# Nanobody substitutions against a non-heme iron oxygenase ferredoxin subunit

The target was the non-heme iron oxygenase ferredoxin subunit from Candidatus Bathyarchaeota archaeon.

Target sequence: MADQLHKNQSYAFGTSRDNRSQRETPNRLKTGASHSLAKLVKIAEKRDLTEGSGRVVNVEGRSIALFRVKDEYFALANVCLHRGGPLGEGSLNGSTITCPWHGWKFDVRTGSFTVIPTLKVTTYKVREQNGSVMVEIP

Starting nanobody, numbered sequentially: EVQLVESGGGLVQPGGSLRLSCVGSGRLSDLFLMGWYRQAPGQEPEFLARIFGTGITEYADSVKGRFTISRDLAKSTVYLQMDYLKPEDTAVYYCNALFPDTLYLAWGQGTQVTVSS

Co-folded model of the target and the binder:
């Protein structure tokens, strides 16, 4: 079964692009590491999200799907790769979120699509501070 | 049911080129994506390239610049043009296709590519 050949492959290569981000940017006169201006934004209180559940949080113009699995928090873009369905409104089983529109399934820890693990939804780094859940926004 | 059939493999010298074809029995624009993978003996399968129903393409870093995926919608065919082939490109090459509504991932039976003098 050719299908089996790829179910055994852990996603490990071809992950995101190493795009020599060459594009540079039009702001050549600016200095320093301005392009790495990630900021930490509060998106929830830890107690407000039930274990094994997810929710949608809108912050700074971004729709983010936030999940709690075994007392850890994971954040994905709230946009299914298929047709943009709201992943945060789907059904969470373990670490697998099922999109409510057409049933596509993703690993919330990595953003990976289960059928083709090298295909991923954008993830956001999550940090926990003093009872709050924070995400890094680029 | 959709069938995928690869062809175009064979023996080629280092530095040579081959063009693989993957013929599908359905309309390619209805698919979410089609892709090319390879597996050498004793190694895990490797993603190479994919083309989405929209026509957007993606490549693994290991083949970027040497391999080109393209398609001909009228012939229901996806191609993998492989240039500057090296002995380490020796493998069985597979195409696949994802049908978005059924989540069915179809695979071809593979075509052998051997790069050797």
């Amino acid at each position: 079964m050719a299908d089996q050949l790829h179910k055994n492959q852990s996603y490990a290569f071809g992950t995101s692009r190493d795009n020599r981000s060459q594009r540079e940017t039009p702001n050549r006169l600016k200095t320093g590491a301005s392009h790495s201006l990630a900021k930490l934004v509060k998106i929830a209180e830890k107690r407000d999200l039930t274990e094994g559940s997810g929710r949608v949080v809108n912050v700074e113009g971004r729709s983010i799907a936030l999940f709690r699995v075994k007392d850890e928090y994971f954040a994905l873009a709230n946009v299914c790769l298929h047709r943009g369905g709201p992943l945060g409104e789907g059904s969470l089983n373990g670490s697998t979120i099922t999109c409510p529109w057409h049933g596509w399934k993703f690993d919330v820890r990595t953003g990976s699509f289960t059928v083709i693990p090298t295909l991923k939804v954008t993830t956001y780094k999550v940090r926990e501070q003093n009872g709050s859940v924070m995400v890094e926004i680029p | 049911e959709v069938q995928l059939v690869e062809s175009g493999g064979g023996l080629v010298q280092p530095g040579g080129s081959l063009r693989l074809s993957c013929v599908g029995s359905g309309r390619l624009s209805d698919l979410f994506l089609m892709g090319w993978y390879r597996q050498a003996p004793g190694q895990e399968p490797e993603f190479l390239a994919r083309i989405f129903g929209t026509g957007i393409t993606e490549y693994a870093d290991s083949v970027k610049g040497r391999f080109t995926i393209s398609r001909d919608l009228a012939k229901s065919t996806v191609y993998l043009q492989m240039d500057y082939l090296k002995p380490e490109d020796t493998a069985v090459y597979y195409c696949n296709a994802l049908f978005p509504d059924t989540l069915y991932l179809a695979w071809g039976q593979g075509t052998q590519v051997t790069v050797s003098s």

Nothing was tested in the laboratory; all structures and effects on binding were computed predictions.

## CDR2 and CDR3

According to the structural model, the first trial, tyrosine in place of the nanobody's Arg50, decreased binding. Arginine, in CDR2, had hydrogen-bonded to target Thr118. Tyrosine kept such a bond and added packing against Ile116 and Leu119, but the binder shifted, pulling its Phe32 and Phe52 off target Leu119 and its Pro45 off target Leu5. These losses may have outweighed the local gain, and the starting sequence remained the working design.

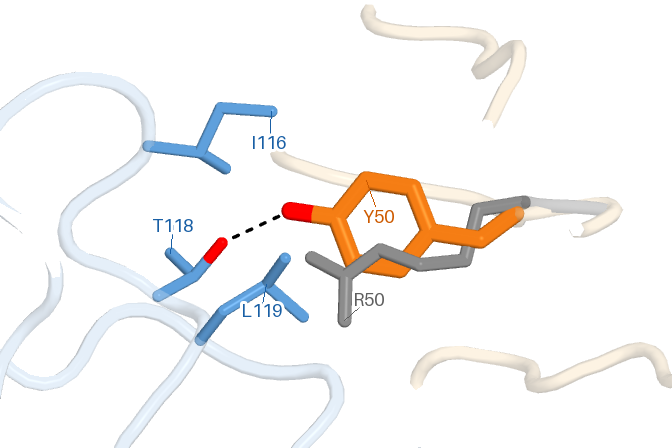
Tyrosine in place of Arg50 near target Ile116, Thr118 and Leu119, with the old side chain gray, the new one orange and target residues blue. Only one of the repeated predictions is pictured each time, with dashes for its possible hydrogen bonds; the description keeps to bonds found in a majority of the models.

Phenylalanine in place of Leu98, in CDR3, gave a predicted gain in affinity. Leucine had rested against target Trp104, Phe113 and Ile116; in a new binding orientation, phenylalanine reached Val115 as well. The broader ring probably covered this nonpolar patch more completely. Phe98 entered the working design.

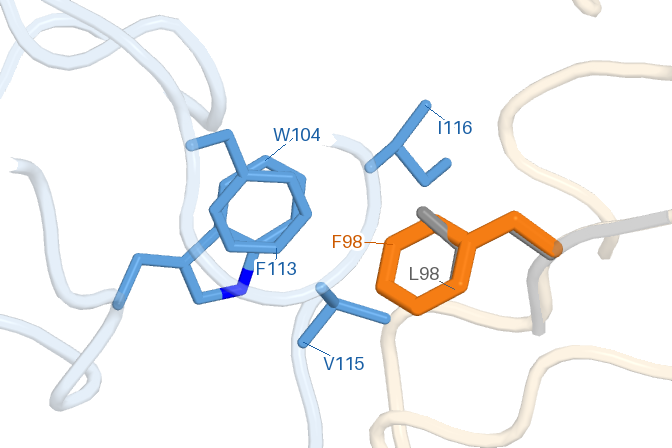
Phenylalanine in place of Leu98, with target Trp104, Phe113, Val115 and Ile116.

When histidine was modeled in place of Phe98, the complex was greatly destabilized. No reliable binding arrangement emerged, so new contacts could not be assigned. A smaller, polar ring was presumably a poor partner for the hydrophobic side chains that had surrounded phenylalanine.

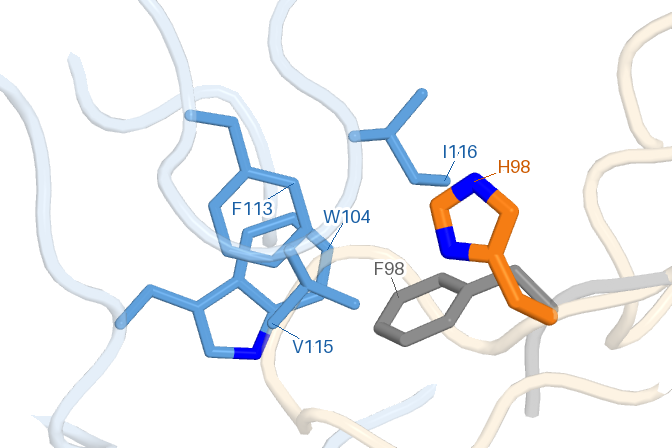
Histidine in place of Phe98, overlaid on the earlier complex beside target Trp104, Phe113, Val115 and Ile116.

## The CDR loops at target Trp104 and Leu119

The next trial placed glycine at the CDR1 position held by Phe32, and predicted binding worsened. Phenylalanine had lain against target Trp104, whereas glycine only grazed Leu81 and His82 in a reoriented complex. Removing the side chain apparently cost useful aromatic packing, so Phe32 stayed.

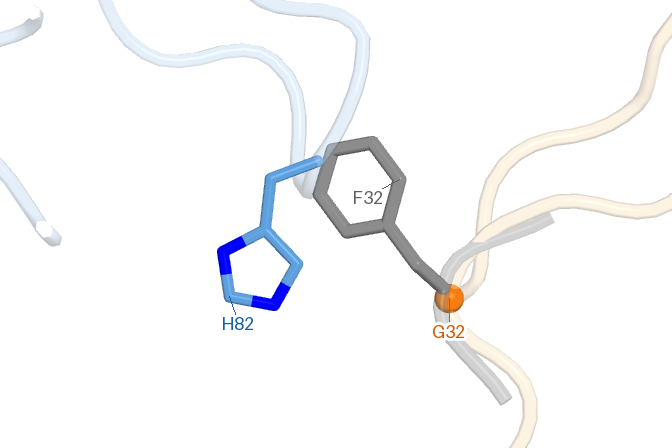
Glycine in place of Phe32, with target His82.

With methionine in place of Leu103, in CDR3, the nanobody was predicted to outperform the working design. Leucine had contacted only target Trp104 at this stage, while methionine met both Trp104 and Phe113, and the binder sat differently. A flexible, unbranched chain with a polarizable sulfur plausibly fitted these rings better. Met103 was carried forward alongside Phe98.

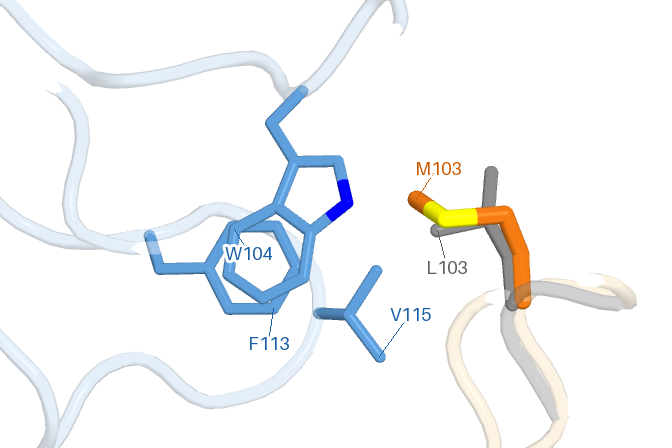
Methionine in place of Leu103, with target Trp104, Phe113 and Val115.

In the model, methionine in place of Phe52 reduced binding. The CDR2 ring had packed against target Leu119, which methionine scarcely reached. The binder moved and its Arg50 gained packing against target Thr118, but this seemingly did not make up for the ring's flat surface. Phe52 was retained.

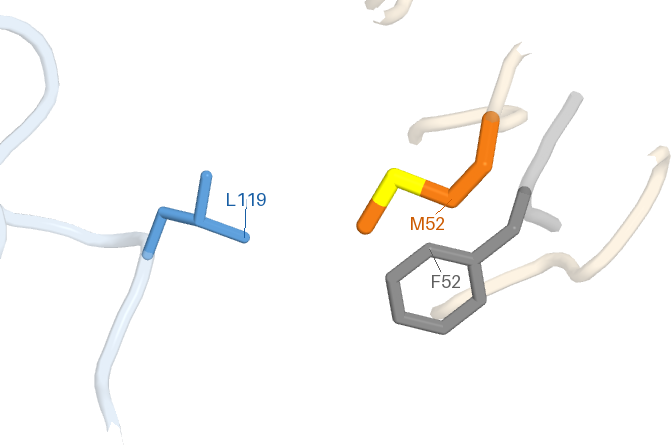
Methionine in place of Phe52, with target Leu119.

The variant with tryptophan in place of Phe32 showed a loss in computed affinity. Phenylalanine now contacted target His82 and Trp104; tryptophan kept Trp104 but exchanged His82 for Leu119 as the binder shifted. The bulkier ring may have been unable to settle beside His82, and it was not adopted.

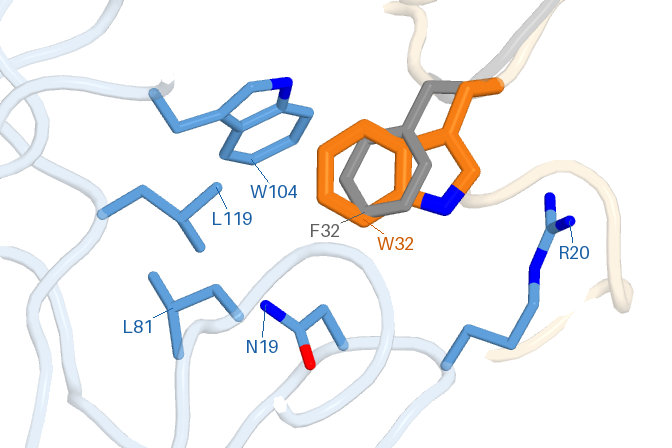
Tryptophan in place of Phe32, with target residues including Leu81, Trp104 and Leu119.

Modeling glutamate in place of Arg50 severely destabilized the complex, leaving its geometry uncertain. Arginine had been hydrogen-bonding to target Thr118 and lying along Leu119. Glutamate is shorter, oppositely charged and unable to donate a hydrogen bond when ionized, and any of these differences could have contributed.

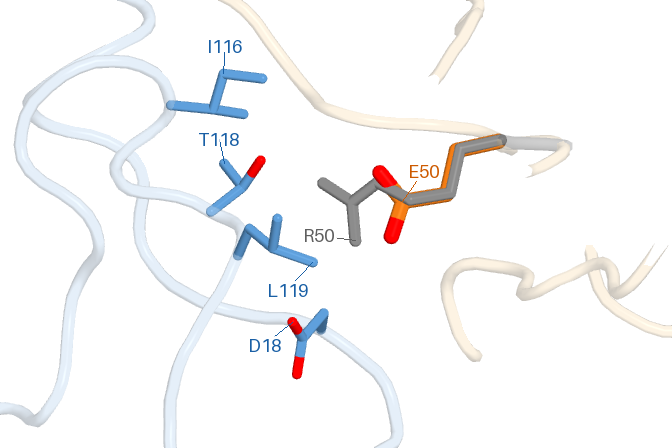
Glutamate in place of Arg50, overlaid on the earlier complex near target Asp18, Ile116, Thr118 and Leu119.

## CDR1 and CDR3 around target Trp104

For tyrosine in place of Phe32, the prediction was that binding improved. Tyrosine preserved the packing against target His82 and Trp104 and added a hydrogen bond to the backbone of Leu81. With an accompanying shift, framework Phe47 also met target Phe13. The hydroxyl appeared to supply a polar anchor without sacrificing the ring's fit, and Tyr32 joined Phe98 and Met103 in the working design.

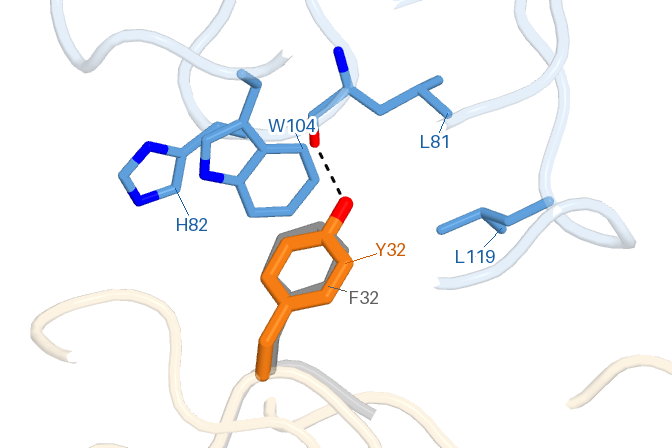
Tyrosine in place of Phe32, with target Leu81, His82, Trp104 and Leu119.

Valine in place of Tyr32 fell far short of the working design in predicted binding. It made no consistent target contact, forfeiting both the backbone bond and the ring packing. As the binder moved, Leu33 left target Ile116 and Phe47 left target Phe13. Binder Pro100 met Phe13 instead, while binder Asp101 formed a hydrogen bond to target His82 and a salt bridge to Arg83. These new interactions evidently could not replace those lost.

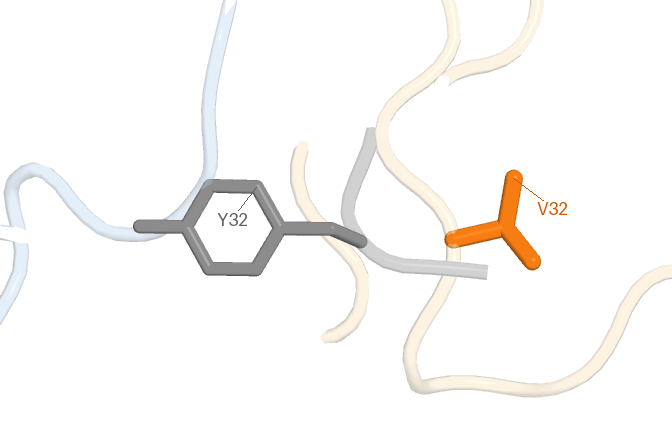
Valine in place of Tyr32, with no target residue near enough to be drawn.

The structural model indicated that leucine in place of Phe98, restoring the original residue, sharply decreased binding. Leucine still touched target Trp104, Phe113 and Ile116, but not Val115. The binder shifted, breaking the hydrogen bond from framework Tyr37 to target Thr118 and separating Phe47 from target Phe13. Phe98 thus seemed both to fill its own site and to position the framework, and it was kept.

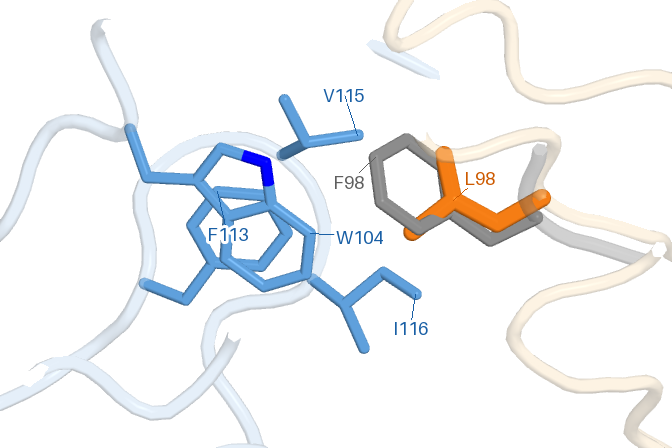
Leucine in place of Phe98, with target Trp104, Phe113, Val115 and Ile116.

Serine in place of Tyr32 brought a large loss in predicted affinity. Unlike tyrosine, it had no lasting contact with the target, and the displaced binder also lost the packing of Phe47 against target Phe13 and of Leu105 against target Ile116. A hydroxyl was apparently of little use without a ring to carry it to the Leu81 backbone.

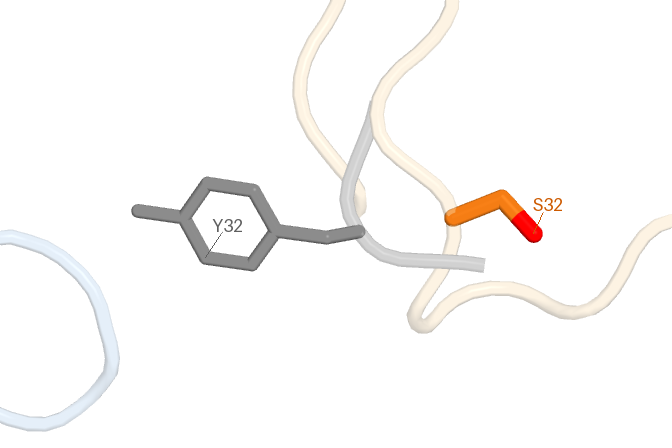
Serine in place of Tyr32, with no target residue lying within drawing range.

When glutamine was introduced in place of Met103, the modeled complex was strongly destabilized and could not be placed with confidence. Methionine had by then settled against target Trp104 and Val115. Glutamine is similar in length, which suggested that its polar amide was the difficulty on this hydrophobic surface.

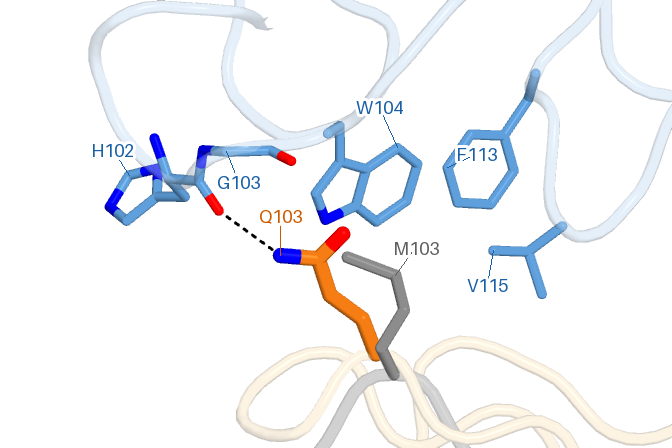
Glutamine in place of Met103, with target His102, Gly103, Trp104, Phe113 and Val115.

With histidine in place of Tyr32, expected binding worsened greatly, and no dependable structure was obtained. Although aromatic and able to hydrogen-bond, histidine was probably too short and too polar to reach the backbone of target Leu81 while packing against His82 and Trp104. Tyr32 remained.

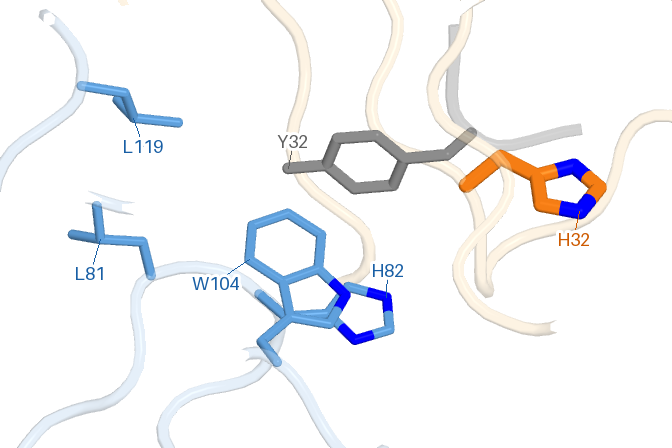
Histidine in place of Tyr32, with target Leu81, His82, Trp104 and Leu119.

## The surface from target Phe113 to Leu119

Phenylalanine in place of Arg50 was predicted to underperform the working design by a wide margin. It packed against target Ile116 and Leu119, and binder Leu33 also gained contact with Leu119, but the hydrogen bond to Thr118 disappeared. That loss probably mattered, although the earlier tyrosine had kept the bond and still fallen short, so the bond alone did not explain the preference for arginine.

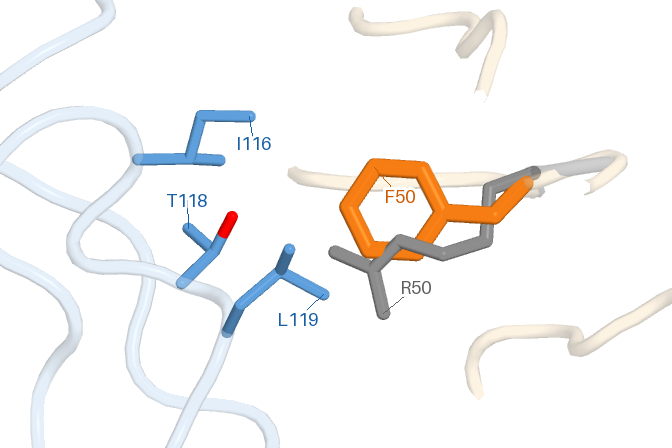
Phenylalanine in place of Arg50, with target Ile116, Thr118 and Leu119.

According to the model, tryptophan in place of Phe98 greatly decreased binding. It yielded no trustworthy complex from which to read contacts. The space that phenylalanine had occupied among target Trp104, Phe113, Val115 and Ile116 may have been too small for an indole.

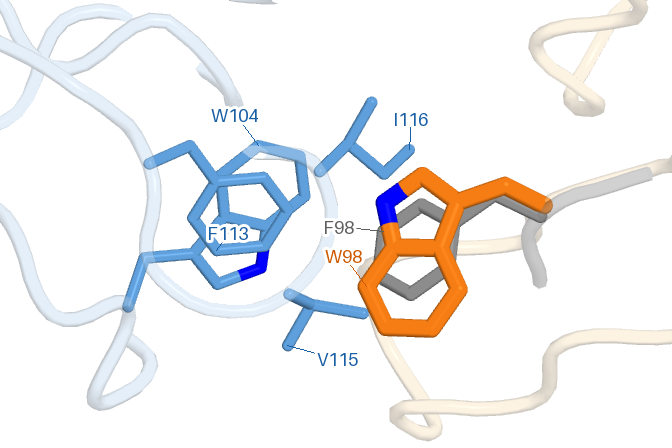
Tryptophan in place of Phe98, overlaid on the earlier complex beside target Trp104, Phe113, Val115 and Ile116.

The variant carrying valine in place of Phe52 showed a steep loss in computed affinity, with no well-defined placement on the target. The short, branched side chain presumably could not reach target Leu119 as the ring had done, consistent with the milder loss for the longer methionine. The working design was unchanged.

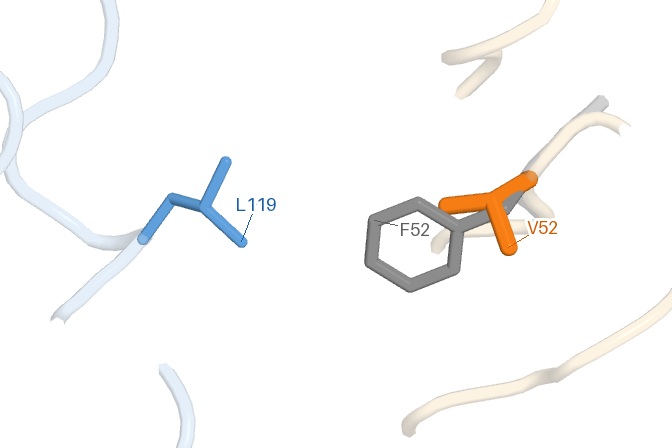
Valine in place of Phe52, overlaid on the earlier complex beside target Leu119.

## The assembled interface

The best design carried tyrosine in place of Phe32, phenylalanine in place of Leu98 and methionine in place of Leu103. It was predicted to bind far better than the starting nanobody, with moderate confidence in the modeled interface.

Final sequence: EVQLVESGGGLVQPGGSLRLSCVGSGRLSDLYLMGWYRQAPGQEPEFLARIFGTGITEYADSVKGRFTISRDLAKSTVYLQMDYLKPEDTAVYYCNAFFPDTMYLAWGQGTQVTVSS

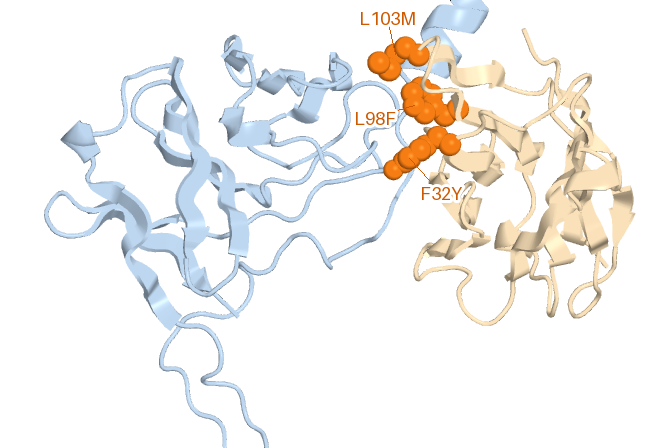
The whole final complex, with the target pale blue, the binder pale orange and the side chains that differ from the start as orange spheres.

The predictions favored close nonpolar coverage of target Trp104, Phe113, Val115 and Ile116, provided by phenylalanine at binder position 98 and flexible methionine at 103. At position 32 they favored tyrosine, which packed against target His82 and Trp104 while bonding to the Leu81 backbone. In CDR2 they favored arginine at 50, bonded to target Thr118, and phenylalanine at 52, against Leu119.

Supporting contacts came from binder residues that were never varied, so their preferences remained untested. Leu33 met target Ile116, Leu105 met Val115 and Ile116, and Pro100 met His82 and Trp104. From the framework, Tyr37 hydrogen-bonded to target Thr118 and Phe47 lay against Phe13 and Thr118.

The predictions disfavored polar side chains at 98 and 103, leucine at either position, tryptophan at 32 or 98, small residues or histidine at 32, glutamate or aromatic rings at 50, and loss of the ring at 52. Overall, they favored closely sized hydrophobic side chains, with hydrogen-bond donors long enough to reach target Leu81 and Thr118.